User: The target is a DUF2288 domain-containing protein from a Porticoccaceae bacterium.

Target sequence: MDDLRDHLNLETGKISWRELQKHYAAGNVMAVCKGADLIEIAIAFHEDKRSRVESWLSDKTLFEIDDQLALKLHETDAEHWAVVIPPFVLVQET

Starting nanobody: QVQLQESGGGLVQAGGSLRLSCAASGSTSGIYYMGWYRQAPGKQREFVAISRRSLILYAGSVKGRFTISRDNAKNTVYLQMNSLEPEDTAVYYCNVYVNNEAYWGQGTQVTVSA

All structures and binding effects discussed here are computed predictions, not measurements.

Were the binder to carry p.Arg52Lys, numbering sequentially along the chain, how would it fare against the starting sequence?

Advisor: It is predicted to do better, and becomes the parent sequence. Like arginine, this CDR2 lysine hydrogen-bonds to the backbone of target Phe45 and His46 and forms a salt bridge with Asp48. It gives up a bond to the target's Pro86 backbone but now packs against Asp48, so the slimmer cation may fit better.

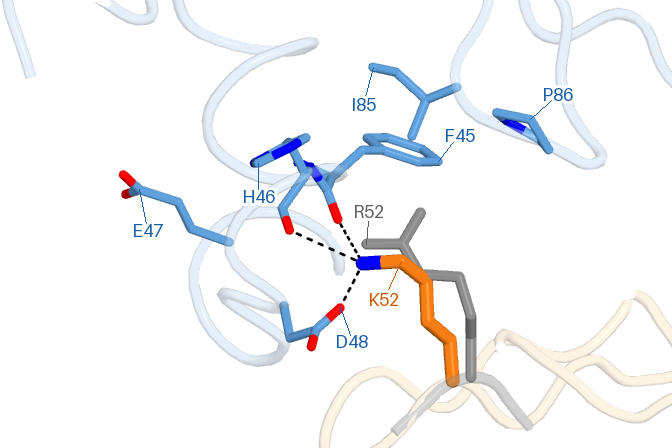
The p.Arg52Lys site, with the old side chain gray, the new one orange, and target residues including Phe45, His46, Asp48 and Pro86 blue. Throughout, dashed lines are the polar contacts of just the one model drawn; the text follows the consensus of the predictions, so the two can differ.

User: Claim: p.Leu55Phe makes a better binder than the parent sequence. Agree or disagree?

Advisor: Disagree; predicted binding is worse. Both CDR2 side chains contact target Phe45, Asp48, Arg50 and Val53, but with phenylalanine, binder Ile50, Ser54 and Leu57 lose contacts. The larger ring may displace its neighbors.

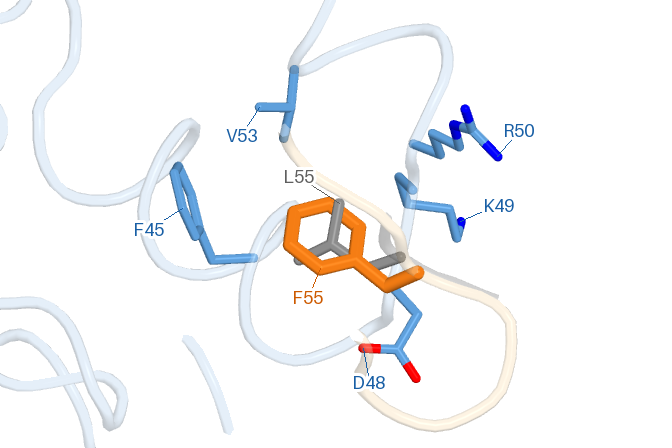
The p.Leu55Phe mutation beside target Phe45, Asp48, Arg50 and Val53.

User: With p.Leu57Val, is binding tightened or loosened?

Advisor: Tightened, by the look of the prediction, so this is the new parent sequence. The shorter CDR2 side chain leaves target Phe45 and Val53 but keeps Phe88, while binder Phe47 gains contact with target Glu64. Less bulk may let the surrounding surfaces settle together.

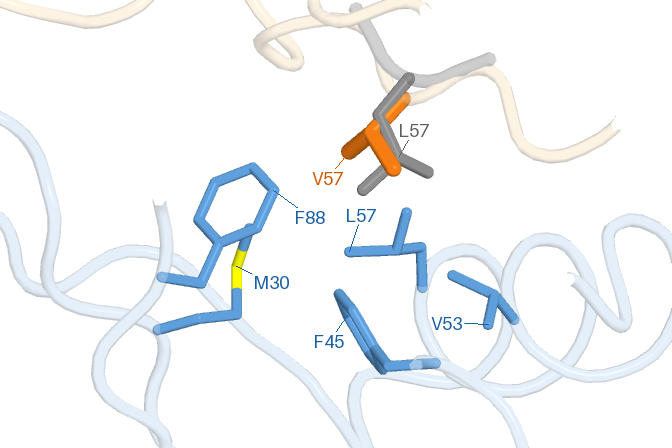
The p.Leu57Val mutation with target Phe45, Val53 and Phe88.

User: Is binding lower or higher after p.Leu55Arg?

Advisor: Much lower in the prediction, with no reliable bound arrangement. Leucine lies against the target's nonpolar Phe45 and Val53. Arginine would probably bury a charge there, close to the target's own positive Arg50.

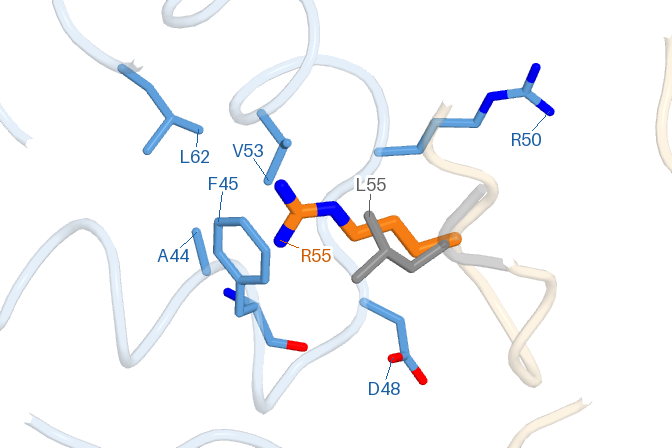
The p.Leu55Arg variant laid onto the parent's pose, near target Phe45, Asp48, Arg50 and Val53.

User: Were the binder to carry p.Tyr97Lys, how would it compare with the parent sequence?

Advisor: It is expected to be far worse. The CDR3 tyrosine rests against target Pro86, whereas the lysine design cannot be placed with confidence. Aromatic rings pair well with proline, and a flexible, charged chain is probably a poor substitute.

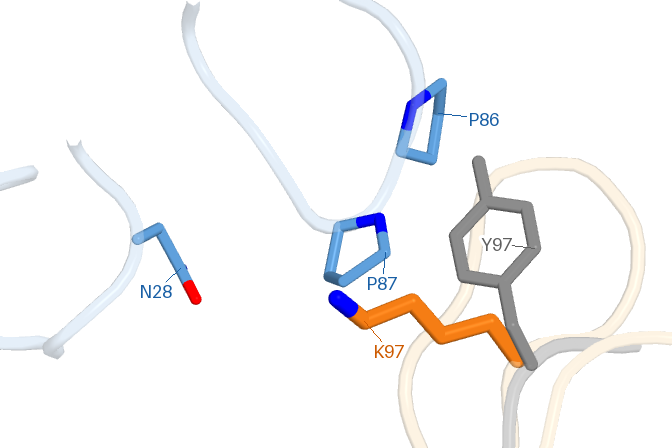
The p.Tyr97Lys variant on the parent's pose, with target Asn28, Pro86 and Pro87.

User: Claim: p.Ile56Pro improves on the parent sequence. Agree or disagree?

Advisor: Disagree; modelled binding is far worse. Isoleucine in CDR2 leans on target Arg50, and no convincing complex emerges with proline. Its restricted backbone and missing amide hydrogen may distort this stretch.

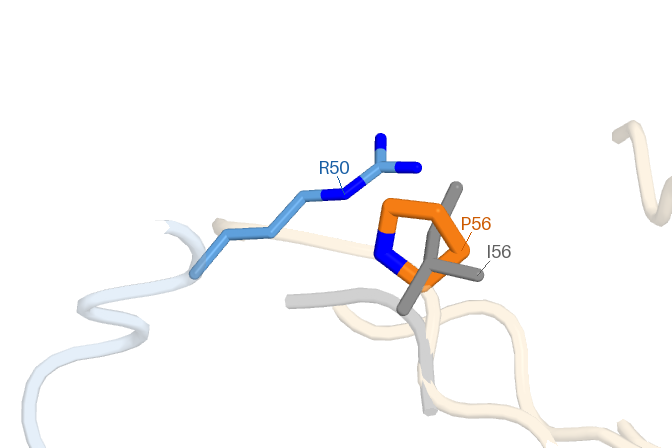
The p.Ile56Pro variant overlaid on the parent's pose beside target Arg50.

User: Does p.Val57Phe tighten or loosen binding?

Advisor: It is predicted to loosen it greatly. The ring keeps target Phe88 and reaches Phe45, but the framework contacts shift: binder Phe47 gains contacts with target Ala26 and Gly27, while binder Gln44 leaves target Tyr24 and Ala25, and binder Arg45 loses its bond to target Ala26. Bulk here seems to disturb the wider fit.

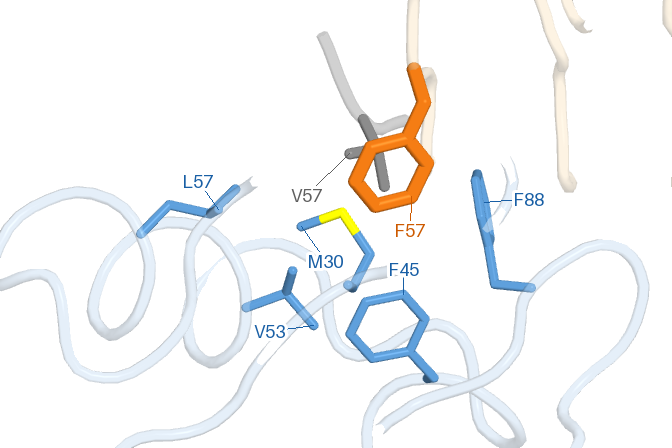
The p.Val57Phe mutation with target Met30, Phe45 and Phe88.

User: Is binding lower or higher after p.Leu55Val?

Advisor: Much lower, as computed. Valine retains leucine's partners and even adds target Lys49, but binder Lys52 loses its salt bridge to target Asp48, and nearby hydrogen bonds rearrange. The shorter, beta-branched side chain may pull the loop out of position.

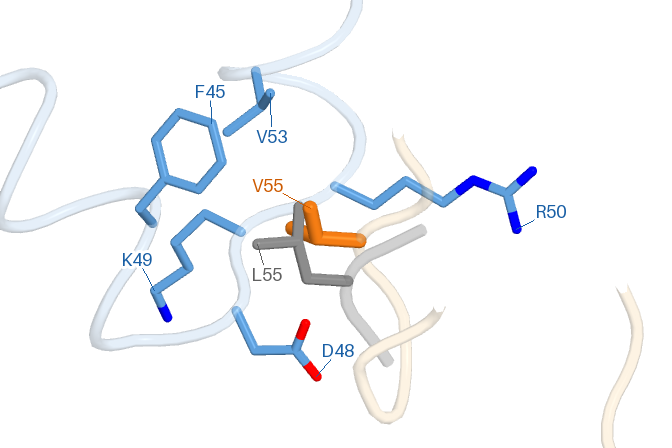
The p.Leu55Val mutation among target Phe45, Asp48, Lys49, Arg50 and Val53.

User: How would a design carrying p.Lys52Trp fare against the parent sequence?

Advisor: Far worse, the prediction suggests, with no dependable binding geometry. Tryptophan cannot replace lysine's salt bridge to target Asp48, and is probably too bulky beside the backbone of target Phe45 and His46.

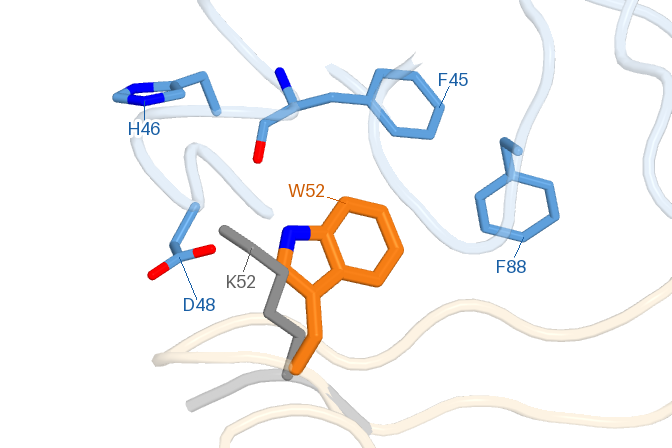
The p.Lys52Trp variant on the parent's pose, with target Phe45, His46, Asp48 and Phe88.

User: Claim: p.Tyr33Ile binds better than the parent sequence. Agree or disagree?

Advisor: Disagree; it is predicted to be about equal, so tyrosine stays. Either CDR1 residue covers target Pro86 and Pro87, suggesting that a nonpolar surface suffices. Nearby, binder Tyr97 gains target Pro87 while binder Tyr32 loses target Pro86.

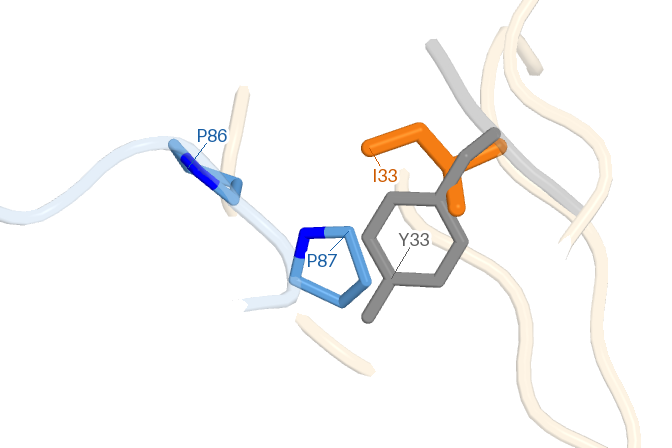
The p.Tyr33Ile mutation beside target Pro86 and Pro87.

User: With p.Tyr58Ala, is binding tightened or loosened?

Advisor: Loosened, according to the prediction. This CDR2 tyrosine only grazes target Arg50, and alanine makes no consistent contact. So small a change in contact does not readily explain the loss.

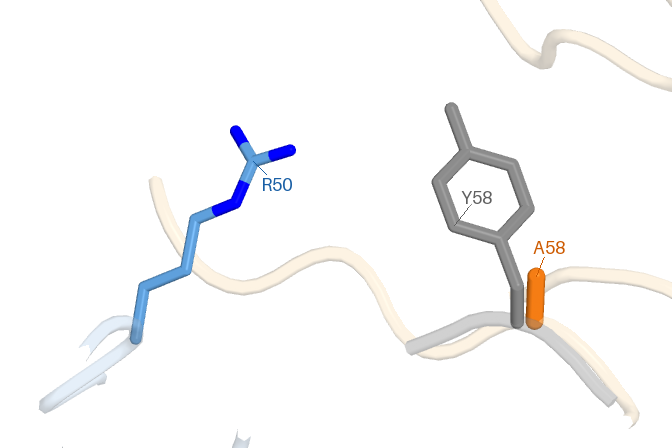
The p.Tyr58Ala mutation near target Arg50.

User: Is binding lower or higher after p.Tyr97Glu?

Advisor: Predicted binding is lower. Glutamate only brushes target Pro86, where tyrosine packs against it. With either charge faring poorly here, the missing ring is a plausible cause.

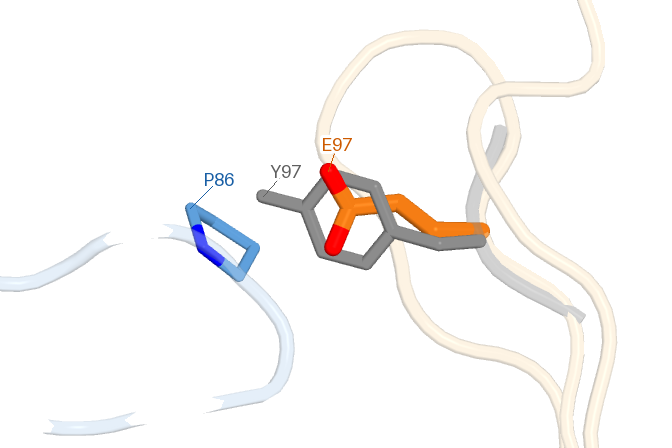
The p.Tyr97Glu mutation beside target Pro86.

User: Were the binder to carry p.Ala59Gly, how would it fare?

Advisor: It is expected to be on par with the parent sequence, which is retained. Both CDR2 residues merely skim target Glu64, so the methyl group seems to contribute little.

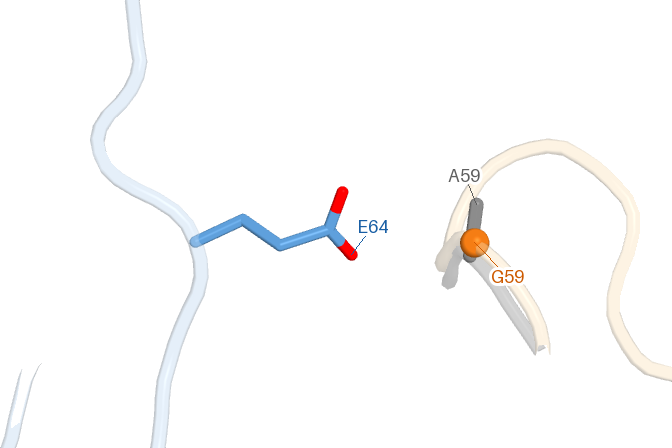
The p.Ala59Gly mutation near target Glu64.

User: Claim: p.Ser54Gly gives a better binder. Agree or disagree?

Advisor: Disagree; computed binding is about equal, and serine stays. This CDR2 serine hydrogen-bonds to the backbone of target Asp48, while glycine makes only glancing contact with target Asp48 and Arg50. That bond appears dispensable.

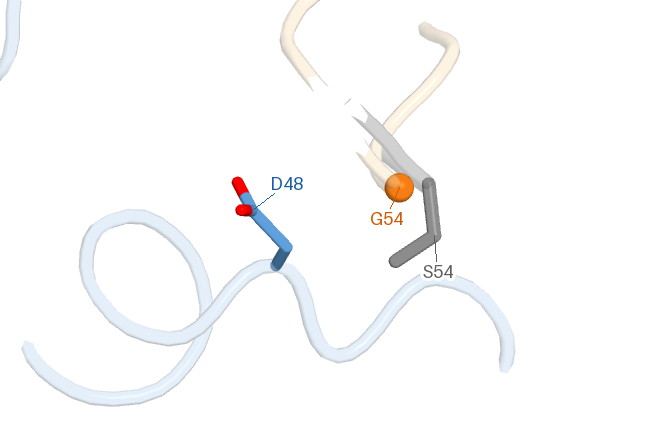
The p.Ser54Gly mutation beside target Asp48.

User: With p.Tyr32Asn, is binding tightened or loosened?

Advisor: Greatly loosened, as modelled. The CDR1 tyrosine sits against target Pro86, but asparagine finds no lasting partner. Binder Lys52 also loses its bond to the target's Phe45 backbone, so the ring may help seat more than its own loop.

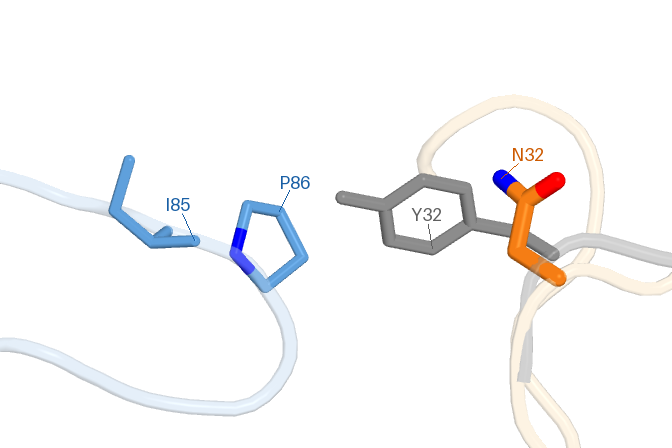
The p.Tyr32Asn mutation with target Ile85 and Pro86.

User: Is binding lower or higher after p.Lys52His?

Advisor: It is predicted to be much lower, and the design's placement is uncertain. Histidine is shorter than lysine and mostly neutral, so it probably cannot sustain both the salt bridge to target Asp48 and the bonds to the Phe45 and His46 backbone.

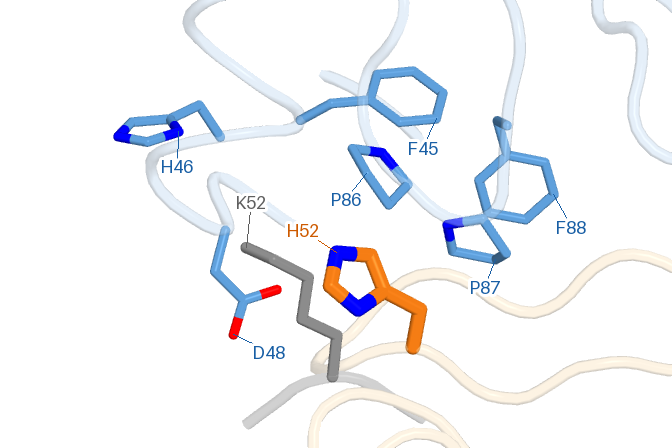
The p.Lys52His mutation with target Phe45, His46, Asp48 and Pro86.

User: How would p.Tyr33Asp fare relative to the parent sequence?

Advisor: Far worse in the prediction, which yields no trustworthy complex. Tyrosine and isoleucine both offer nonpolar surface to target Pro86 and Pro87. Aspartate would probably shed water there without finding a compensating partner.

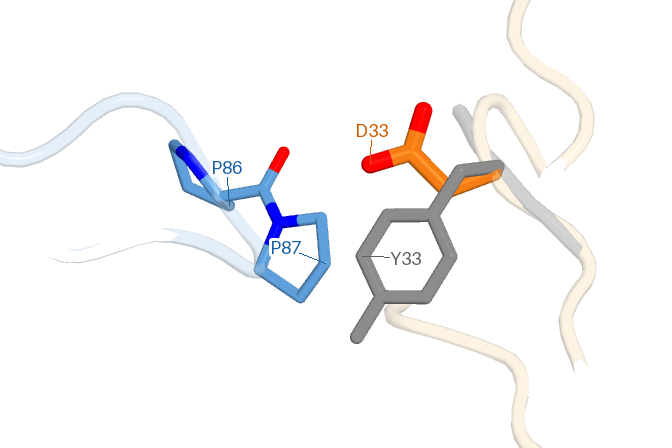
The p.Tyr33Asp variant laid onto the parent's pose beside target Pro86 and Pro87.

User: Claim: p.Arg53Gly binds better than the parent sequence. Agree or disagree?

Advisor: Agree; it is predicted to bind better and is carried forward. This CDR2 arginine forms a salt bridge with target Asp48 in the starting design, but only packs against it in the parent sequence, and glycine hardly reaches it. The contacts do not explain the gain, though glycine may ease the loop's turn.

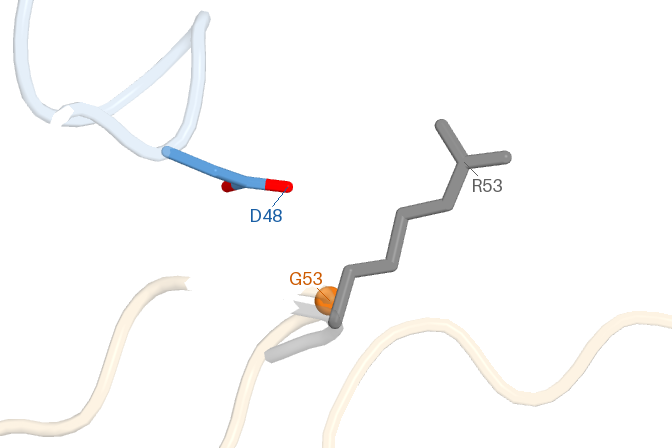
The p.Arg53Gly mutation beside target Asp48.

User: Which design is best overall?

Advisor: The one carrying p.Arg52Lys + p.Arg53Gly + p.Leu57Val, which is predicted to bind far better than the start, with a confidently modelled interface.

Final sequence: QVQLQESGGGLVQAGGSLRLSCAASGSTSGIYYMGWYRQAPGKQREFVAISKGSLIVYAGSVKGRFTISRDNAKNTVYLQMNSLEPEDTAVYYCNVYVNNEAYWGQGTQVTVSA

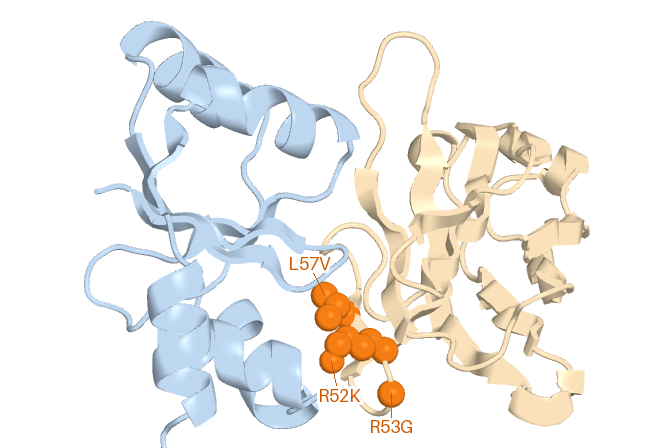
The whole final complex, with the target pale blue, the binder pale orange and the side chains that differ from the start as orange spheres.

User: What does this target want from a binder?

Advisor: The predictions favor a slender cation at binder position 52, reaching target Asp48 and the backbone of Phe45 and His46. Lysine beats arginine, while histidine and tryptophan do far worse. Nearby, they favor closely sized aliphatic residues: binder Leu55 against target Phe45 and Val53, and binder Val57 against target Phe88. Glycine is preferred to arginine at binder position 53, and is tolerated at 54 and 59.

Around target Pro86 and Pro87, they favor aromatic or nonpolar cover: tyrosine at binder positions 32 and 97, and tyrosine or isoleucine at 33. Binder Tyr37, Gln44, Arg45, Phe47, Ile50 and Gly60 complete the modelled interface, though no mutation tests them.

On the binder, the predictions argue against aspartate at 33, either charge at 97, asparagine at 32, proline at 56, alanine at 58, phenylalanine at 55 or 57, and arginine or valine at 55. Throughout, they appear to favor a side chain that leaves its neighbors well seated over one that simply touches more of the target.